Student: A lone arginine stands among the acidic and nonpolar residues of the site on this target, a plastocyanin/azurin family copper-binding protein from Burkholderiaceae.

The target sequence is: MQGHMQTQTQSPNAAVIRNFMFMPMAMTVKAGSTVTWKNLDGEPHTVVNDAGMFRSAALDQNDTYQFRFDKPGIYKIFCGIHPNMKQTITVQ

The starting binder, a nanobody, is: QVQLQESGGGLVQPGGSLRLSCAASGTIIASKSFGWYRQAPGKERELVASIGRSGRINYAESVEGRFTISRDNVKNTLYLQMNSLKPEDTAMYYCRDFDDLSWGQGTQVTVSS

Co-folded model of the target and the binder:
């Protein structure tokens, strides 16, 4: 019986949506990383890649969406409800 | 497939009222987040009202106090009650399932003068 404590590593790959903005507006992650978005606004938002590779359902307050980025590249993201809200994720 | 059919638009005098309807199929209004957008001539579409999955309602400042979003879960229909209409409210009105990026045909509201 192995009794090790498994320390959960905090991912630097967390994003939030607040005040009609993606935060951070630009982030860099390693290939194979999973990014988690959490909506902190009372208004609904979505996470949509502009090339059509992924699209969340509407995220009400405190809902989350996750996507794993396997291929290096630059990924442009917007809110489908509020298209002026934009984010850039660089995967290296 | 999600299909949304807007209706209830028309010509109305300033100060008048209209109720827009959005009949939905392929989606469940009670369990999802929906909204009404409008597009005036020469302008971009703007979100004017939304209702979330939990029933939380938000309005654009320009319509707050005059417009009311609601839903009838039995009829699977979204509504926009528009009171105290102004010429500035003249636009094509669209309902939208926020899980879906497509747009319907809309319903025209024209406020005379």
């Amino acid at each position: 019986m192995q009794g090790h404590m498994q320390t959960q590593t905090q991912s630097p790959n967390a994003a939030v949506i607040r005040n009609f903005m993606f935060m951070p507006m630009a982030m860099t992650v390693k290939a194979g990383s999973t990014v988690t978005w959490k909506n902190l606004d009372g208004e609904p938002h979505t996470v949509v890649n502009d090339a059509g590779m992924f699209r969340s359902a509407a995220l009400d307050q405190n809902d989350t969406y996750q996507f794993r980025f396997d291929k290096p590249g630059i990924y442009k993201i917007f809110c489908g409800i509020h298209p002026n809200m934009k984010q850039t994720i660089t995967v290296q | 497939q999600v299909q949304l059919q807007e209706s209830g638009g028309g010509l109305v005098q300033p100060g008048g009222s209209l109720r827009l309807s959005c009949a939905a199929s392929g989606t469940i209004i009670a369990s999802k987040s929906f909204g009404w957008y409008r597009q005036a001539p020469g302008k971009e579409r703007e979100l004017v009202a939304s209702i979330g999955r939990s029933g939380r309602i938000n309005y654009a400042e320009s319509v707050e106090g005059r417009f009311t979003i609601s839903r009838d879960n039995v009829k699977n229909t979204l509504y926009l009650q528009m009171n105290s209409l102004k010429p500035e409210d003249t636009a094509m009105y669209y309902c939208r399932d926020f899980d879906d990026l497509s747009w319907g045909q809309g319903t025209q509201v024209t406020v005379s003068s």

How should I read the comparisons?

Tutor: Every structure and binding outcome here comes from computational prediction, with nothing measured. Each mutant is built on the best design so far, the reference, and compared with it. Numbering runs sequentially along each chain and follows no antibody scheme.

Student: What does R53Y do in the binder's CDR2?

Tutor: It is predicted to bind worse, so R53 stays. The arginine forms salt bridges with the target's D60 and D63. Tyrosine still rests against D60 and hydrogen-bonds to D63, but both bridges go, and binder S54 replaces S33 as a hydrogen-bond partner of D60. This acidic patch probably prefers a positive charge.

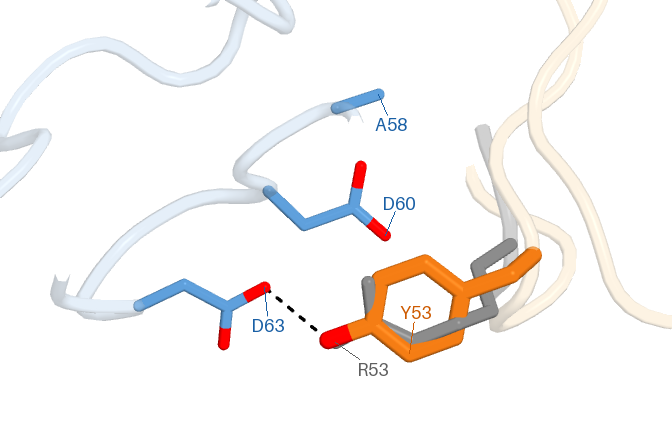
R53Y is shown with the old side chain in gray, the new one in orange, and target A58, D60 and D63 in blue. Each close-up shows one of several predicted models, with close polar atoms joined by dashes; the text counts only contacts that most of the models share.

Student: And D100E, in CDR3?

Tutor: Computed binding goes up, and this mutant becomes the reference. Aspartate only grazes the target's arginine, R55, whereas glutamate, one carbon longer, makes a salt bridge with it. Binder L101 also settles against target V48. The gain could come from either contact or simply from removing the aspartate.

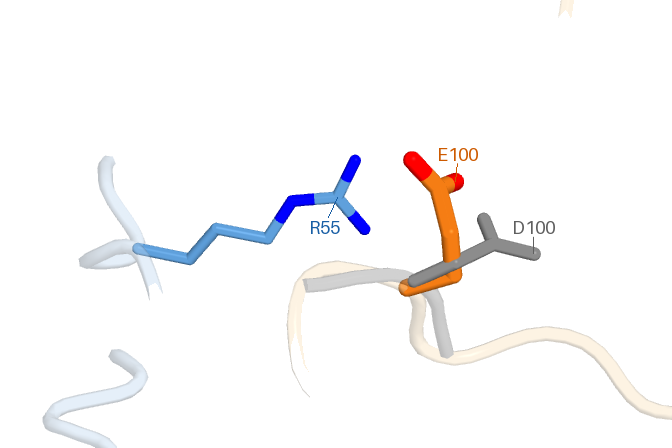
D100E is shown beside target R55.

Student: How about F98L, in the same loop?

Tutor: The modelled interaction gets weaker. Phenylalanine lies against both P44 and I81 of the target, while leucine reaches only I81. Binder S33 and R53 also lose hydrogen bonds to target D60, and binder N58 leaves target E43. The broad ring seems to span this nonpolar patch and steady the neighboring contacts.

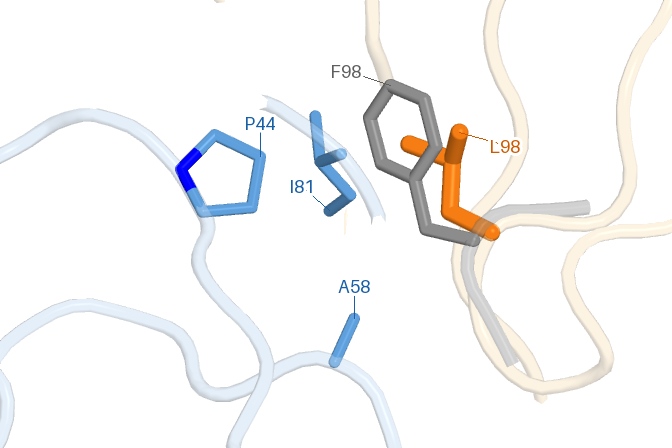
F98L appears with target P44, A58 and I81.

Student: What happens with S54R+R56K, both in CDR2?

Tutor: Predicted binding is about the same, so neither swap is kept. Serine 54 hardly meets target D60, but arginine bridges to D60 and D63 and hydrogen-bonds to the backbone of target Q61. Meanwhile, lysine gives up R56's packing against target G42 and its hydrogen bond to Q61. The pair alone cannot separate their effects.

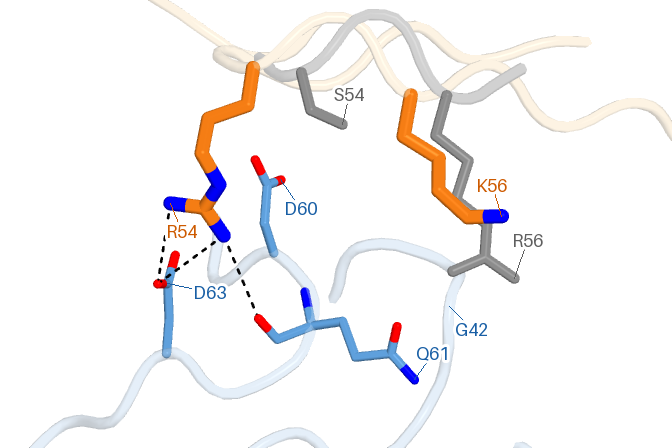
S54R+R56K is drawn with target G42, D60, Q61 and D63.

Student: And E100A+L101I, in CDR3?

Tutor: That mutant is inferior by the score. Alanine trades the salt bridge with target R55 for a backbone hydrogen bond, and isoleucine keeps leucine's contact with R55 but misses target V48. The neighboring binder backbone also bonds to R55, yet binder R96 comes close to that like charge. Lost packing or repulsion may contribute, though neither swap can be singled out.

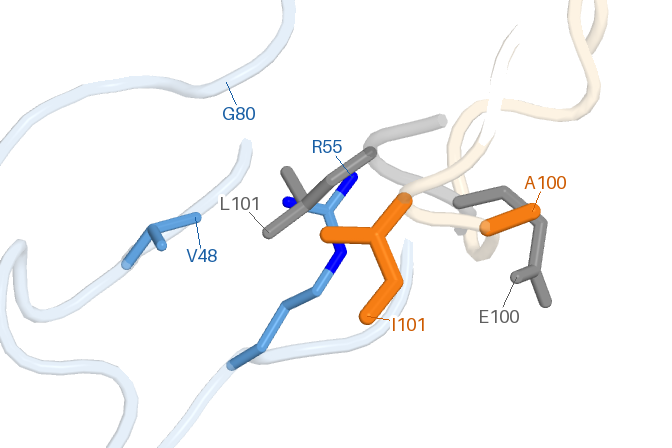
E100A+L101I is shown with target V48, R55 and G80.

Student: What about R53K+S54R, in CDR2?

Tutor: This pair is expected to enhance affinity, and both swaps join E100 in the reference. Lysine 53 retains the old arginine's contacts except the salt bridge to target D60. Arginine 54, unlike the serine, lies against D60, bridges to target D63 and hydrogen-bonds to the backbone of target Q61, while its own backbone bonds to D60. Adjacent positive charges plausibly suit these aspartates, but the credit belongs to the pair.

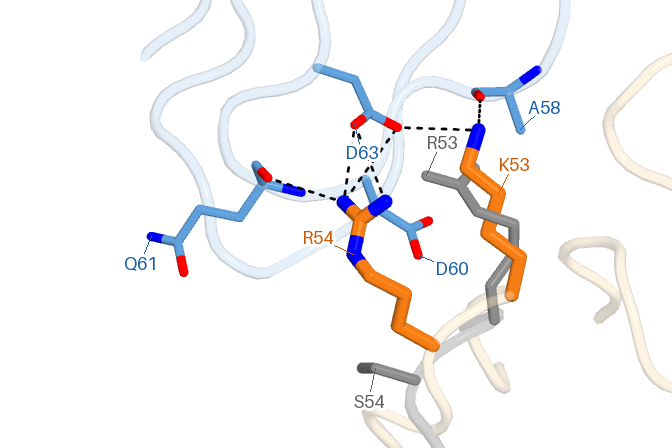
R53K+S54R appears with target A58, D60, Q61 and D63.

Student: How does D99V fare in CDR3?

Tutor: Computed binding goes down sharply. The aspartate rests on target A57 and hydrogen-bonds to the backbone of target A58, while its own backbone bonds to target R55. With valine, the binder has no reliable placement, so its new contacts are unknown. Valine's side chain cannot hydrogen-bond, which may cost the loop an anchor.

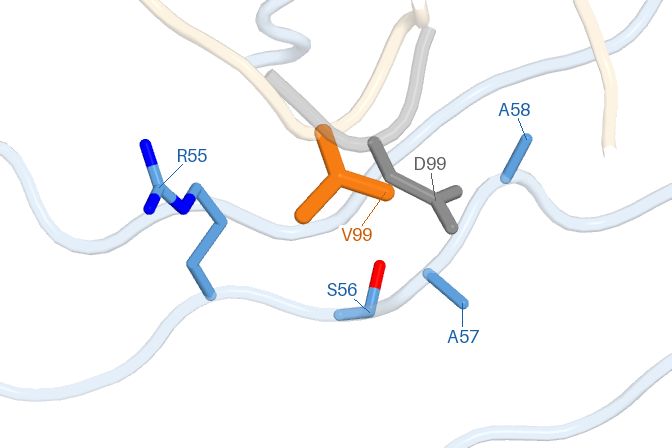
D99V is drawn with target R55, S56, A57 and A58.

Student: What does R56K do by itself?

Tutor: The modelled interaction is essentially unchanged, and R56 stays. Lysine only skims target G42 and Q61, where arginine packs and hydrogen-bonds, and binder E100 loses its bridge to target R55. Those contacts appear to be dispensable.

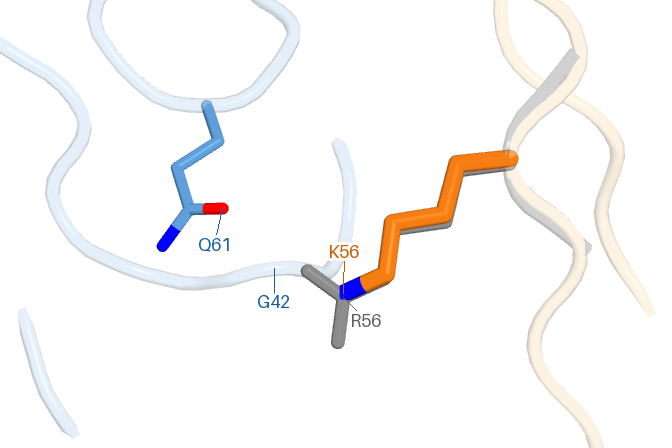
R56K is shown beside target G42 and Q61.

Student: And reversing a CDR2 charge with R54E?

Tutor: That is expected to reduce affinity. Glutamate loses the arginine's bonds to target D60, Q61 and D63, keeping only a faint touch on D60. Binder K53 gains a bridge to D60, but it does not make up the difference. An acid is probably unwelcome beside these aspartates.

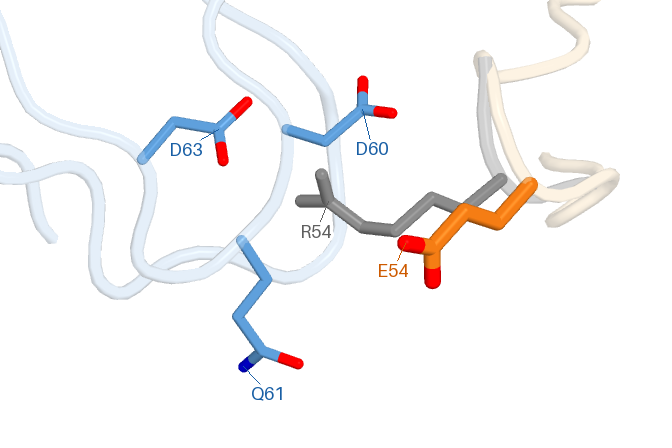
R54E appears with target D60, Q61 and D63.

Student: What if CDR3 carries E100F?

Tutor: Computed binding holds about level, so the reference keeps E100. Phenylalanine merely brushes target R55, and the salt bridge is gone. The bridge therefore looks unnecessary, and it is a poor explanation for the earlier gain from D100E.

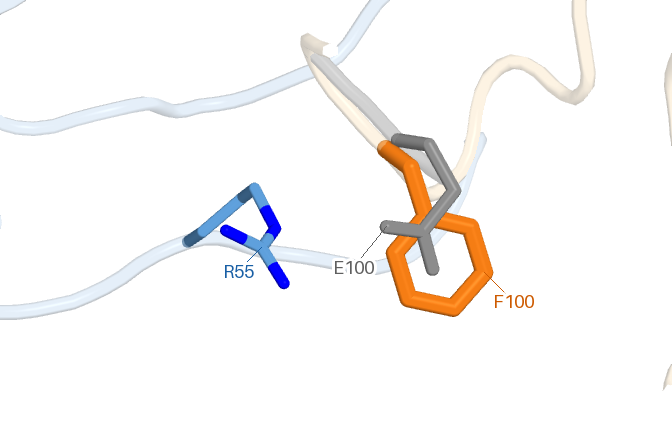
E100F is drawn next to target R55.

Student: Back in CDR2, what about R54G?

Tutor: It is predicted to bind worse. Glycine scarcely reaches target D60 and has none of the arginine's bonds to target Q61 or D63. Since removing the side chain hurts, as reversing its charge does, R54 appears to make a real contribution in this reference.

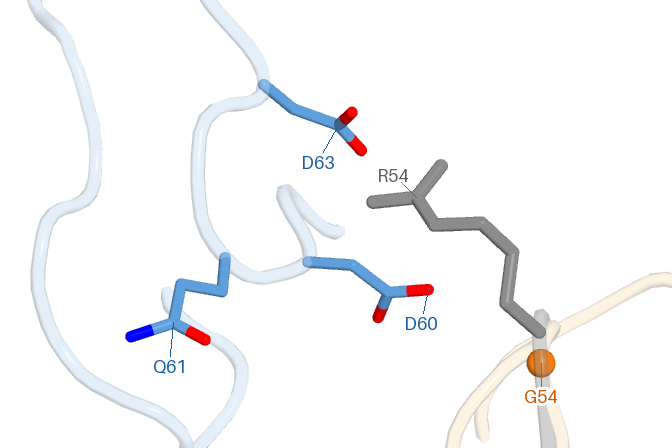
R54G is shown with target D60, Q61 and D63.

Student: How does the CDR3 pair R96K+L101I compare?

Tutor: The modelled interaction weakens. Arginine 96 hydrogen-bonds to the backbone of target G80, whereas lysine finds no lasting partner. Isoleucine again misses target V48. Binder R54 also stops packing against target D60, and binder E100 loses its salt bridge. L101I now features in two weaker mutants, but its own effect is not isolated.

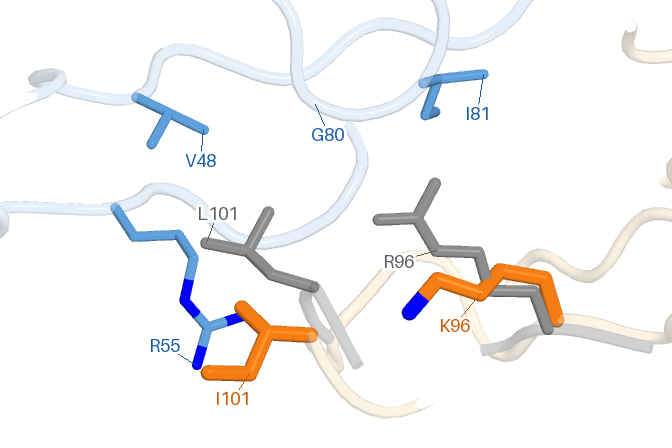
R96K+L101I appears with target V48, R55, G80 and I81.

Student: And N58R, in CDR2?

Tutor: By the score, it is inferior. Asparagine rests against target E43, and arginine keeps that contact while adding a salt bridge. However, binder R54 loses its packing against target D60. The longer side chain may disturb the loop by more than the new charge pair repays.

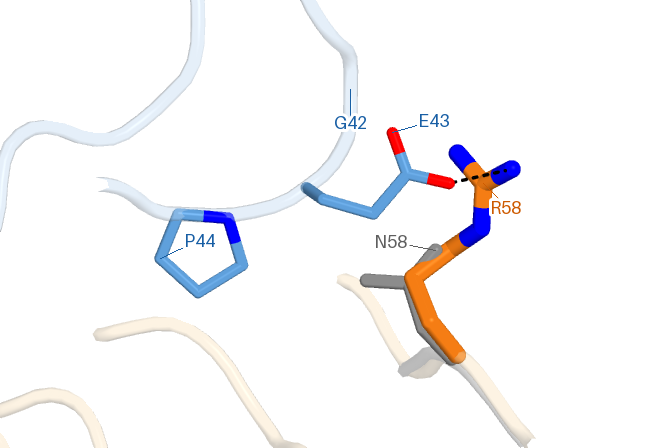
N58R is drawn with target G42, E43 and P44.

Student: What comes of S50D+F98V, spanning CDR2 and CDR3?

Tutor: This mutant is predicted to bind far worse, and no trustworthy arrangement of the complex emerges. In the reference, serine 50 grazes target P44, while phenylalanine 98 covers P44 and target I81. Placing a charge near that nonpolar patch could be costly, as could shrinking its cover, and the two cannot be told apart here.

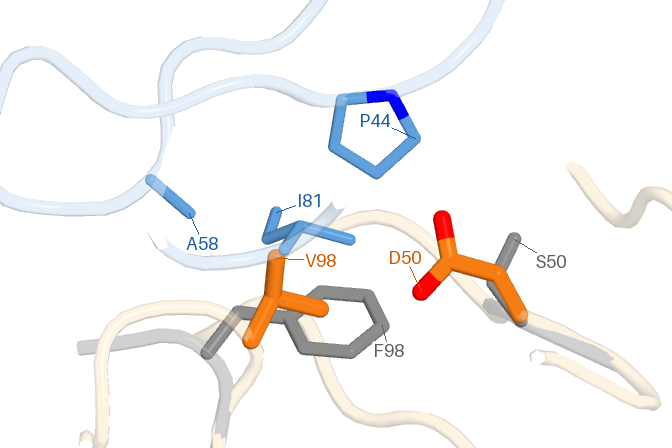
S50D+F98V is laid onto the reference's pose, with target P44, A58 and I81.

Student: What about S33H+R96S, in CDR1 and CDR3?

Tutor: A large drop in affinity is expected. The swaps replace serine 33, which hydrogen-bonds to target D60, and arginine 96, which bonds to the backbone of target G80. The mutant's placement is too uncertain to read contacts from. Histidine may crowd the interface, or serine may be too short to reach G80.

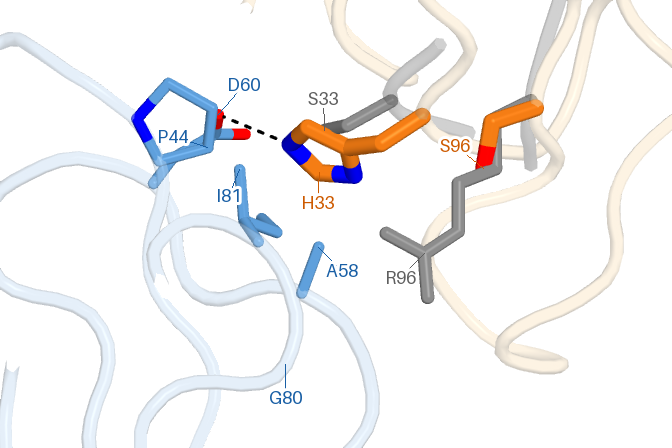
S33H+R96S is shown with target P44, A58, D60, G80 and I81.

Student: How does S50V do alone?

Tutor: Computed binding goes down, so S50 stays. Valine presses against target P44, which serine hardly touches, and binder S33 gains contact with P44 too. These added contacts do not explain the loss.

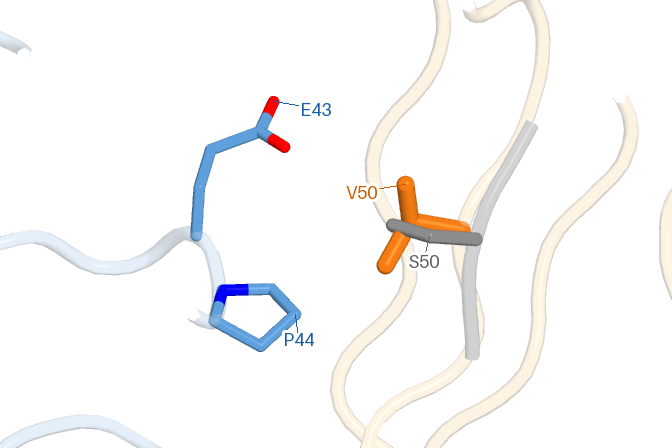
S50V appears beside target E43 and P44.

Student: And S33A, in CDR1?

Tutor: The modelled interaction gets stronger, and A33 enters the reference. Serine's hydrogen bond to target D60 gives way to alanine packing against target P44, while binder R54 gains a salt bridge with D60. A small nonpolar group probably suits the proline and may leave D60 freer to pair with the arginine.

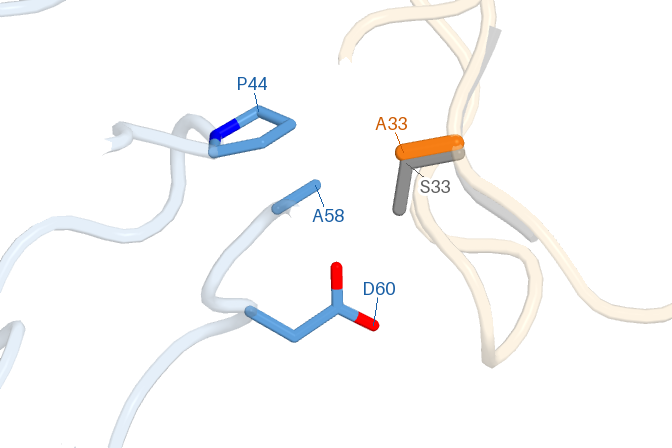
S33A is drawn with target P44, A58 and D60.

Student: What does G52D+E100Q do, across CDR2 and CDR3?

Tutor: Predicted binding hardly moves, and the reference stands. Glycine 52 only skims target D60. Aspartate packs against both D60 and target P44, but brings like charges together, so packing and repulsion may offset each other. Glutamine 100 loses the bridge to target R55, consistent with that bridge being optional.

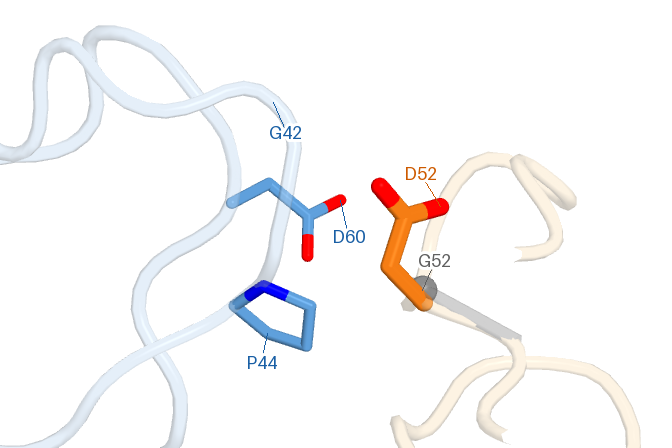
G52D is shown with target G42, P44 and D60.

Student: And R56K+F98L, in those same loops?

Tutor: The pair is expected to reduce affinity and is not kept. Lysine loosens the contacts with target G42 and Q61, although binder N58 gains a hydrogen bond to the G42 backbone. Leucine again holds target I81 but loses P44. F98L is the likelier cause, since alone it lowers computed binding and R56K does not.

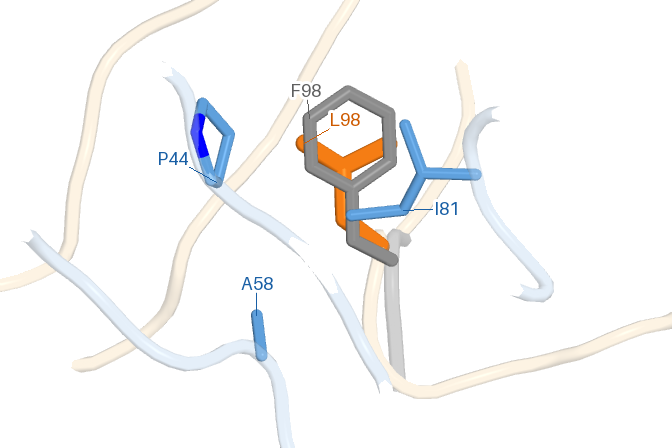
F98L is drawn beside target P44, A58 and I81.

Student: Which design comes out best overall?

Tutor: The one carrying S33A+R53K+S54R+D100E. It is predicted to bind far better than the start, and its interface is modelled with confidence.

Its sequence is: QVQLQESGGGLVQPGGSLRLSCAASGTIIASKAFGWYRQAPGKERELVASIGKRGRINYAESVEGRFTISRDNVKNTLYLQMNSLKPEDTAMYYCRDFDELSWGQGTQVTVSS

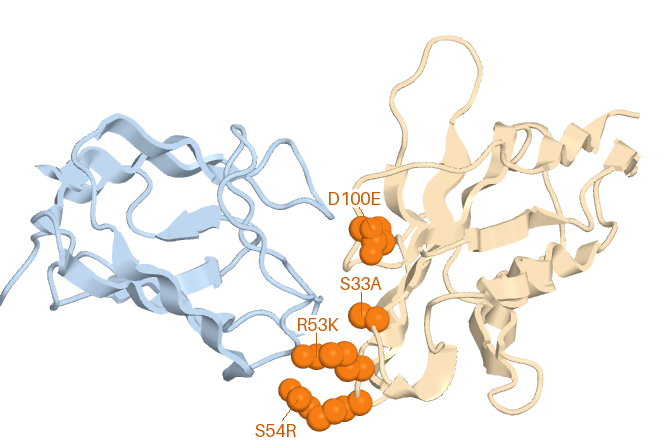
The whole final complex has the target in pale blue, the binder in pale orange, and side chains that differ from the start as orange spheres.

Student: So what does this target want from a binder?

Tutor: The predictions favor positive side chains at binder positions 53 and 54, here lysine and arginine, facing target D60 and D63. They favor phenylalanine at 98 across target P44 and I81, a small alanine at 33 against P44, and aspartate at 99 bonding to the backbone of target A58.

They also support keeping binder S50 and N58. Binder R96, at the target's G80 backbone, and L101, against target V48 and R55, look worth keeping too, though that evidence comes only from paired swaps. The binder's framework residues Y37 and L47 meet target I81 and H82 respectively, but are untested. There is more freedom at binder 56, which accepts lysine, and at 100, where glutamate outranks aspartate and phenylalanine does about as well as glutamate.

The predictions argue against removing the positive charge at binder 53 or 54, shrinking F98, making D99 nonpolar, or enlarging 50 or 58 merely to add a contact.